# Designing a nanobody against a BetR domain protein

The target is a BetR domain protein from Bacillota, and the sequence used here may be one domain of it. The nanobody is modelled against a mostly helical site in its C-terminal half, where hydrophobic side chains lie among glutamates.

Target sequence: MDSQALKVELLTKRKKAGDISDALGISKSAFYRKLKGETAFTQVEIVKIREILGITNERMIEIFFNEEVS

Starting nanobody: QVQLQESGGGSVQAGGSLTLSCAASGYTEGIVRRGWFRQAPGKENEGVAAIYTYSGRTTYADSVKGRFTISRDNAKDTVYLRMNSLKPEDTAIYYCASLTFYTENIVILRYWGQGTQVTVSS

This is the structural model for those sequences.
């Protein structure tokens, strides 16, 4: 998962961590661990973040499935 | 379901060229990214190149940049890997892969081809 790209999307779309964690049904601290890459987002969480941020399916794959080719 | 079929593998001398093809069938409208992976004997599976379906943006492993080019023909649901300046180190089984998104089931699935052998001799 590309943490920097996800942080940029949050900032660009003016979403706070609380907005995302509430929508995912997790704590802010759980969200920050996932954002740091310490724990993984589930597929349901990934698709929900795509909806909240209004990003394309390609952008979602770019962020959450990055570096499989590096 | 997505089915992927590779072709174009074979043996060449170092410095030679090969082009691999990967035809997709089935639920191809759900494919968001297509790519090539390779596995040499005794080594881990390595991502080689990828192309995004809508933007056409490409990515490459550092080991192949400048030598390999991924491209697509959307009318044929086919991606290509043109491999130039081949080295013995490029010897591997090459696998085509896709990442496919199913909006109704909210699931992202990977699909793999059967693999095609590329052998580069000195």
């Amino acid at each position: 998962m590309d943490s920097q790209a996800l942080k940029v999307e949050l900032l660009t779309k003016r979403k706070k961590a609380g907005d995302i964690s509430d929508a995912l049904g997790i704590s802010k601290s759980a969200f920050y661990r996932k954002l740091k890459g310490e724990t993984a987002f589930t597929q349901v969480e990934i698709v929900k973040i795509r909806e909240i941020l209004g990003i394309t399916n390609e952008r979602m794959i770019e962020i959450f499935f990055n570096e499989e080719v590096s | 379901q997505v089915q992927l079929q590779e072709s174009g593998g074979g043996s060449v001398q170092a410095g030679g060229s090969l082009t691999l093809s990967c035809a997709a069938s089935g639920y191809t409208e759900g494919i968001v990214r297509r790519g090539w992976f390779r596995q040499a004997p005794g080594k881990e599976n390595e991502g080689v190149a990828a192309i995004y379906t809508y933007s056409g943006r490409t990515t490459y492993a550092d080991s192949v940049k400048g030598r390999f080019t991924i491209s697509r023909d959307n009318a044929k649901d086919t991606v290509y890997l043109r491999m130039n300046s081949l080295k013995p180190e490029d010897t591997a089984i090459y696998y085509c892969a896709s990442l496919t998104f199913y909006t109704e089931n909210i699931v992202i699935l990977r699909y793999w081809g059967q693999g095609t052998q590329v052998t580069v001799s000195s």

Residues are numbered sequentially along each chain, without an antibody numbering scheme. All structures and effects on binding come from computation, and none has been measured. Each mutant is compared with the baseline, the best design so far, and every swap is in the nanobody.

## The three CDR loops

Problem: What does V107L in CDR3 do to the starting design?

Solution: It comes out about level in the prediction, and the baseline keeps valine. Both side chains only graze target Q43, so the extra carbon of leucine appears to find nothing useful to touch.

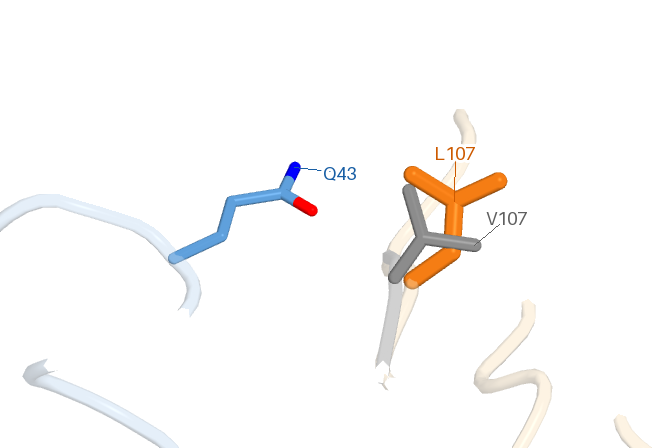
V107L beside target Q43, with the old side chain gray, the new one orange and target residues blue. The close-ups each come from a single predicted structure, whose polar contacts are dashed; the discussion ignores those that don't recur across predictions.

Problem: How does Y52H in CDR2 fare?

Solution: The mutant is a far poorer predicted binder. The nanobody's Y52 lies against target E58, I61 and E62, whereas the histidine version cannot be placed reliably. A smaller, more polar ring may cover I61 and the glutamate stems less well.

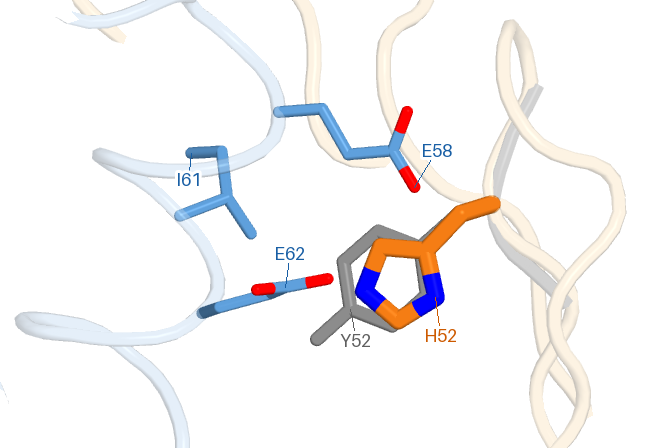
Y52H with target E58, I61 and E62.

Problem: What about R33K+Y52V+Y54F+R57P, across CDR1 and CDR2?

Solution: It scores far below the baseline. In the starting design, R33 and R57 form salt bridges with target E68 and E62, while Y52 and Y54 rest on target E58. Proline removes a positive charge and constrains the backbone, and valine removes a ring. With no dependable model of the mutant complex, no single swap can be blamed.

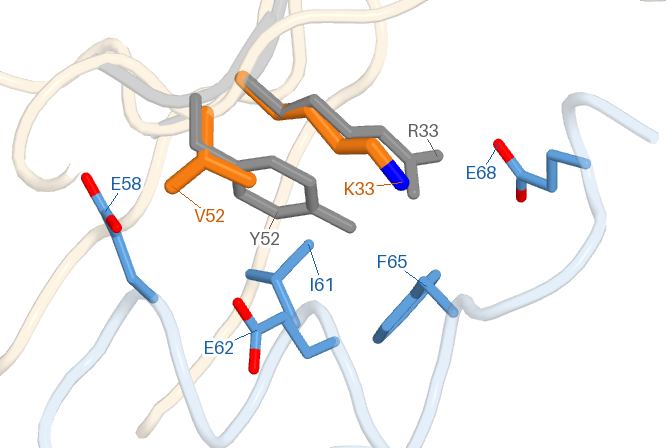
R33K and Y52V, laid onto the earlier design's pose, with target E58, I61, E62, F65 and E68.

Problem: What happens with V32R in CDR1?

Solution: The swap is computed to be unfavorable. V32 nestles against target N57, E58 and I61, and the arginine version has no well-defined binding mode. Despite the nearby acid, a long, charged side chain probably fits this spot less well than compact valine.

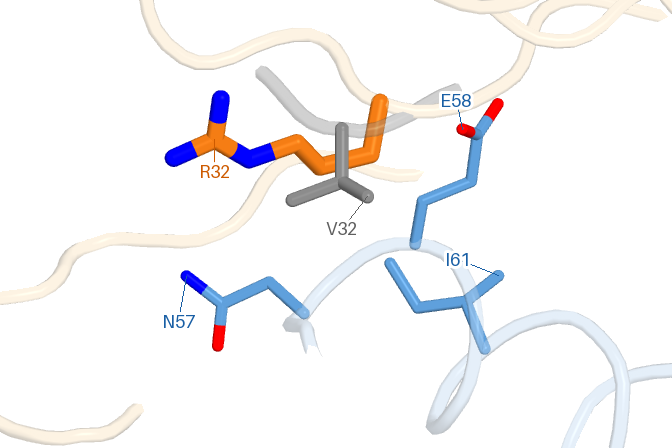
V32R with target N57, E58 and I61.

Problem: How does Y54S+T59S+I106Y+R110H, in CDR2 and CDR3, compare?

Solution: It is a far better predicted binder and becomes the baseline, carrying all four swaps forward. H110 trades the arginine's salt bridge to target E68 for a hydrogen bond, and its ring settles against target F65 and E68. Y106 leans on target V47 as isoleucine does. S54 only brushes target E58, giving up the tyrosine's packing and backbone hydrogen bond, and position 59 stays at the fringe of target V69. The histidine's added packing may help, but this mutant cannot apportion the credit.

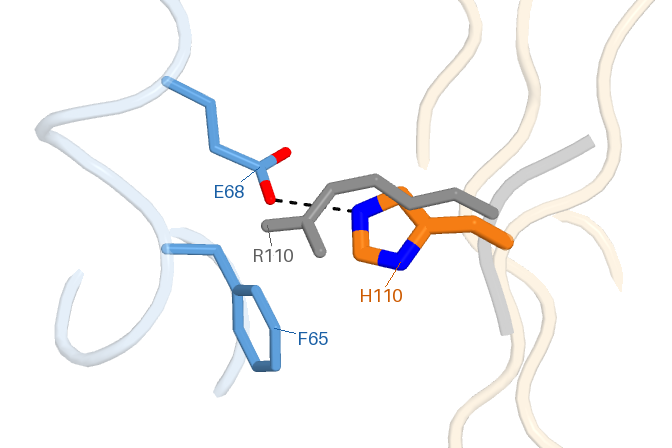
R110H with target F65 and E68.

## CDR3 and its neighbors

Problem: What is the effect of Y106L on this baseline?

Solution: It falls far behind in the prediction. Y106 rests on target V47, but with leucine the nanobody finds no convincing placement. Hydrophobicity alone does not seem to be what this position needs.

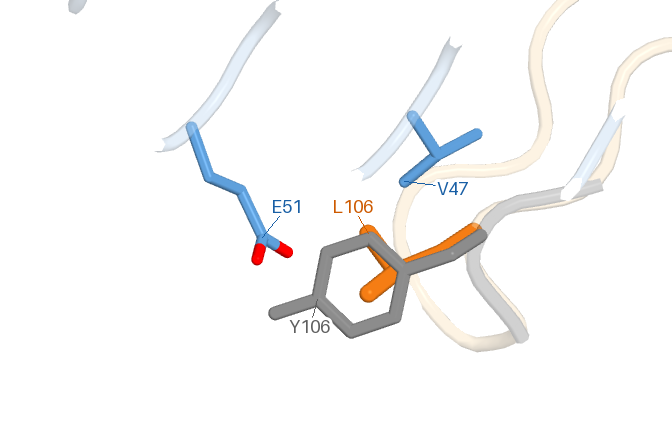
Y106L with target V47 and E51.

Problem: How does Y52L+T53S+L99F+I108M turn out?

Solution: It is computed to be highly unfavorable, and its binding mode is uncertain. The baseline's Y52, L99 and I108 all converge on target I61, with L99 and I108 also touching target F65. T53 is only marginally involved. Reshaping several side chains around one hydrophobic patch may spoil their fit, though their separate effects are unknown.

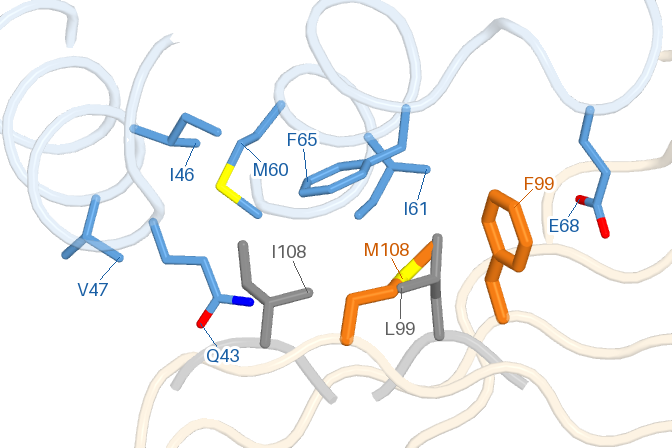
I108M and L99F with target Q43, I46, V47, M60, I61, F65 and E68.

Problem: Where does R33H+L99F+F101Y+I108L land?

Solution: It scores far below the baseline and gives no trustworthy complex. R33 normally reaches target E68 and the backbone of target F65, a span that shorter, mostly neutral histidine is unlikely to match. F101 lies among target V47, R50, N57 and M60, where tyrosine would have to accommodate a hydroxyl. The other swaps reshape the cover over target I61 and F65. Any of these could contribute.

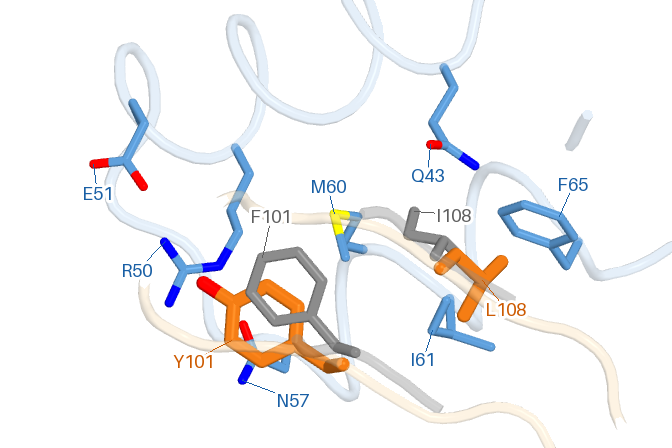
I108L and F101Y, laid onto the earlier design's pose, with target Q43, R50, E51, N57, M60, I61 and F65.

Problem: What comes of T53S+R57K+F101L+I108M?

Solution: The mutant is a much poorer predicted binder, again without a reliable placement. Lysine keeps the charge that R57 offers target E62, but with a different reach and geometry. F101 and I108, which both touch target M60, change shape together. Chemically conservative swaps can evidently add up to a large predicted loss.

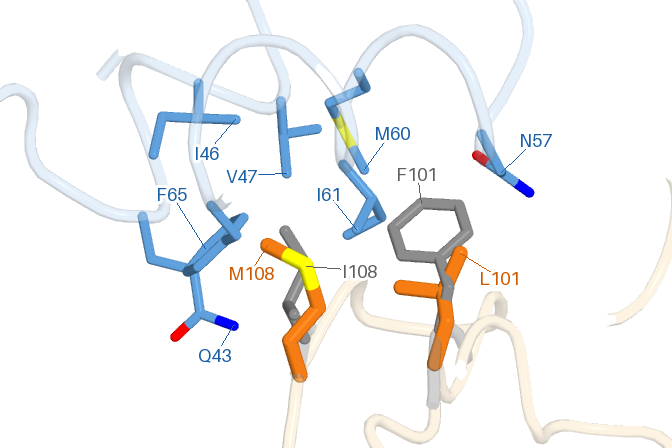
I108M and F101L with target Q43, I46, V47, N57, M60, I61 and F65.

Problem: What does V107F do in CDR3?

Solution: It comes out behind in the prediction. Phenylalanine skims target Q43 just as valine does, so the contacts do not explain the loss. Neither larger residue tried here gains a hold on the target.

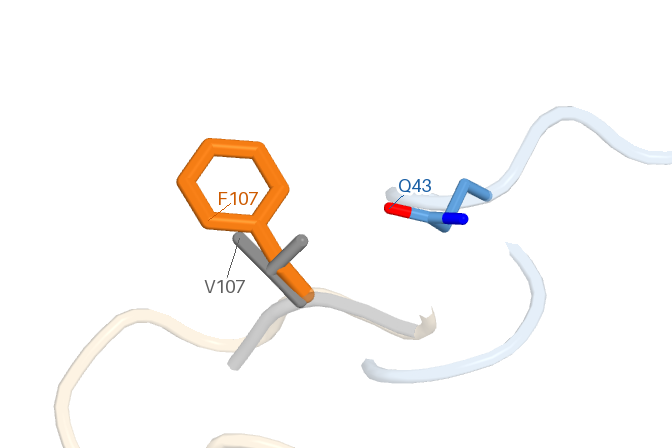
V107F beside target Q43.

Problem: And F101V, in the same loop?

Solution: Predicted binding is essentially unchanged, so F101 stays. Valine loses the ring's contacts with target V47 and R50, keeps N57 and M60, and picks up I61. Elsewhere, the nanobody's I108 now meets target V47, and Y106 packs against and hydrogen-bonds to target E51. These adjustments may compensate for the missing ring.

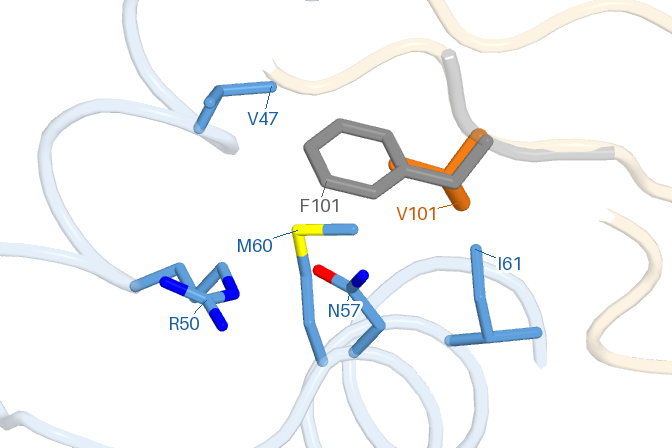
F101V with target V47, R50, N57, M60 and I61.

Problem: What happens when Y106I restores the starting residue?

Solution: The reversal is computed to be strongly unfavorable. Both residues lie against target V47, so the contacts offer no explanation. The result does isolate one of the four earlier swaps: with the other three present, tyrosine is much preferred to isoleucine.

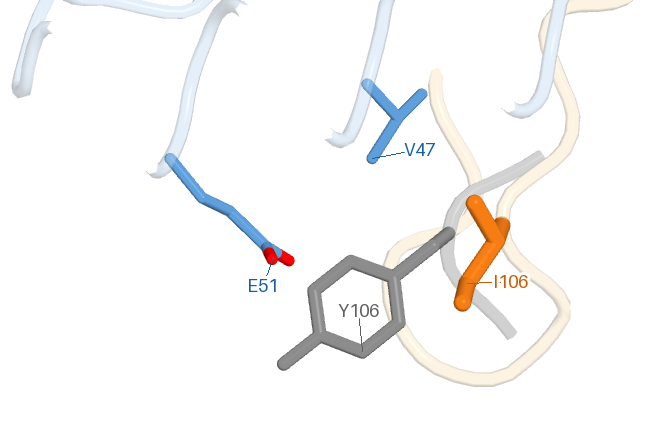
Y106I with target V47 and E51.

Problem: What about Y106G, which removes the side chain?

Solution: It scores above the baseline and replaces it, so G106 is carried forward. Glycine makes only glancing contact with target Q43 and V47, while the nanobody's I108 now packs against V47. Since leucine and isoleucine both do badly, position 106 may matter more for how CDR3 settles than for its own packing. Glycine's flexibility could help, although that would not explain why tyrosine is tolerated.

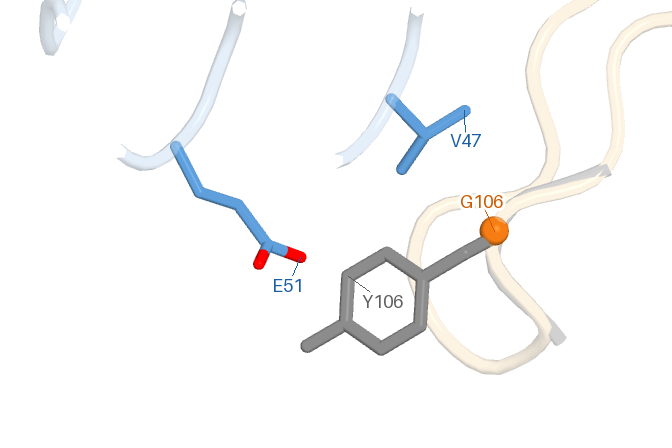
Y106G with target V47 and E51.

## Charged and hydrophobic parts of the site

Problem: How does R33K+S54G+S59Y+T103S, spanning all three loops, fare?

Solution: It comes out far behind in the prediction. K33 keeps its contact with target I61 and its hydrogen bond to the F65 backbone, and it reaches target S70, but the salt bridge to E68 is gone. G54 loses the backbone hydrogen bond that S54 makes to target E58 in this baseline. Y59 only skirts target E68 and V69, and S103 loses a faint touch on target N57.

The nanobody's F37 and H110 also stop packing on target E68, and L99 leaves target I61. Loosening around E68 is a plausible cause, but it cannot be pinned on one swap.

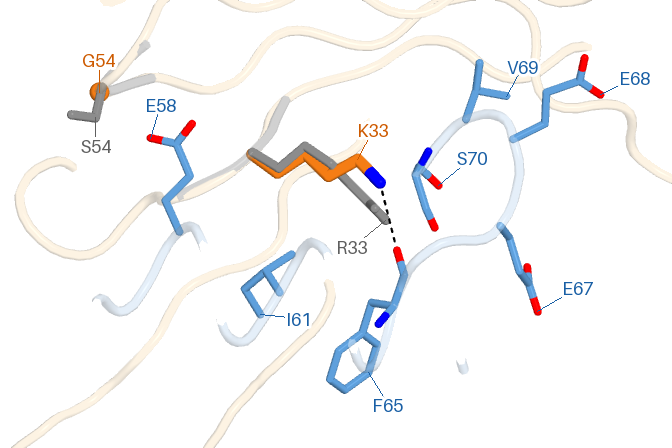
R33K and S54G with target E58, I61, F65, E67, E68, V69 and S70.

Problem: What is the result of V32W+R33M+F101N+I108L?

Solution: This is a far poorer predicted binder, with no credible bound arrangement. Tryptophan adds bulk where V32 meets target N57, E58 and I61, and methionine cannot form a salt bridge with target E68. Asparagine puts a polar group where F101 covers target V47 and M60, while leucine shifts the branching of I108. Their individual costs remain unresolved.

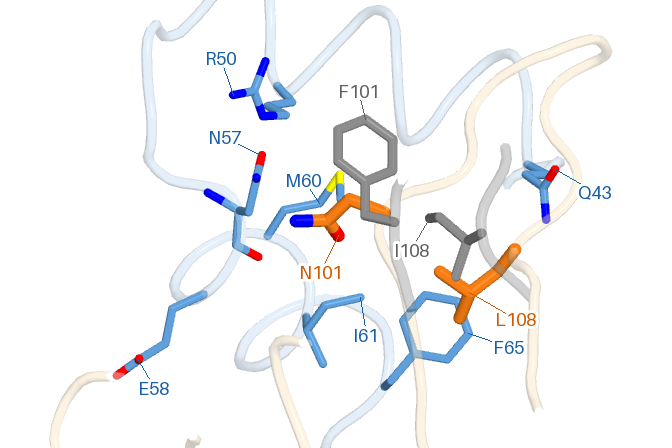
I108L and F101N, laid onto the earlier design's pose, with target Q43, R50, N57, E58, M60, I61 and F65.

Problem: What does F101L do on its own?

Solution: It scores far below the baseline. Leucine retains target N57 and M60 but loses V47 and R50. Valine gives up the same contacts at no net cost, yet it gains target I61 and has help from Y106, which is now glycine. Losing the ring may be costly when nothing compensates, though the different baselines prevent a direct comparison.

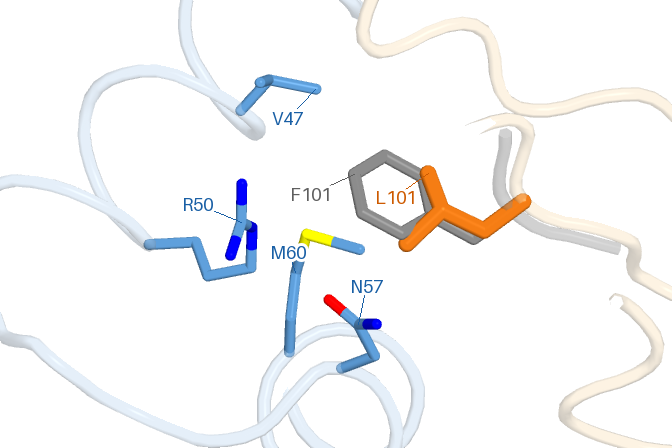
F101L with target V47, R50, N57 and M60.

Problem: How does R33T+R57F+S59N+T103A compare?

Solution: It is computed to be very unfavorable, and the complex cannot be modelled with confidence. Neutral residues replace the arginines that pair with target E68 and E62. S59 and T103 have only faint contacts, with target V69 and N57 respectively, so the lost charges are the likelier cause, though this is untested.

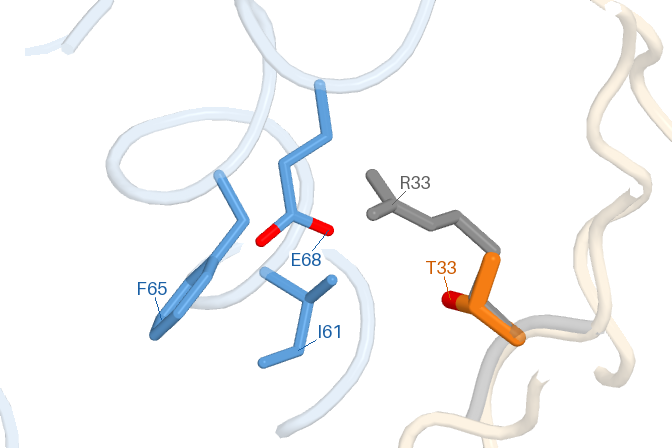
R33T, laid onto the earlier design's pose, with target I61, F65 and E68.

## The whole interface

The best design carries Y54S+T59S+I106G+R110H relative to the start. It is a far better predicted binder than the starting nanobody, and its modelled interface is moderately confident.

Final nanobody: QVQLQESGGGSVQAGGSLTLSCAASGYTEGIVRRGWFRQAPGKENEGVAAIYTSSGRTSYADSVKGRFTISRDNAKDTVYLRMNSLKPEDTAIYYCASLTFYTENGVILHYWGQGTQVTVSS

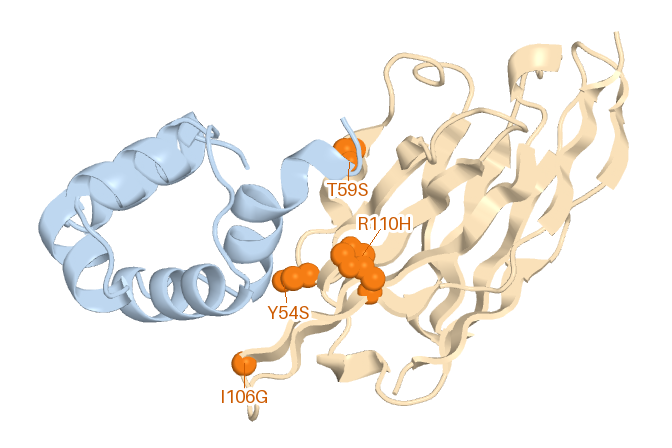
The final complex, with the target pale blue, the nanobody pale orange and side chains that differ from the start as orange spheres.

The predictions favor close hydrophobic cover over target V47, M60, I61 and F65. The nanobody supplies it with compact V32, aromatic Y52 and F101, and aliphatic L99 and I108, whose backbone also hydrogen-bonds to target Q43. Valine is tolerated at 101 when 106 is tyrosine.

Around that patch, the favored design meets the target's acids with R57 at E62, R33 and H110 at E68, and hydrogen bonds from S54 and S55 to E58. Framework F37 supports the contact with target E68, and A50 touches target V69. Support for R33, R57, L99, I108 and H110 comes from modelled contacts and combined swaps only.

At 106 the predictions prefer glycine, then tyrosine. They argue against leucine or isoleucine there, and against arginine at 32, histidine at 52, leucine at 101 and phenylalanine at 107. They also disfavor changing several of the central packing residues or salt-bridging arginines at once.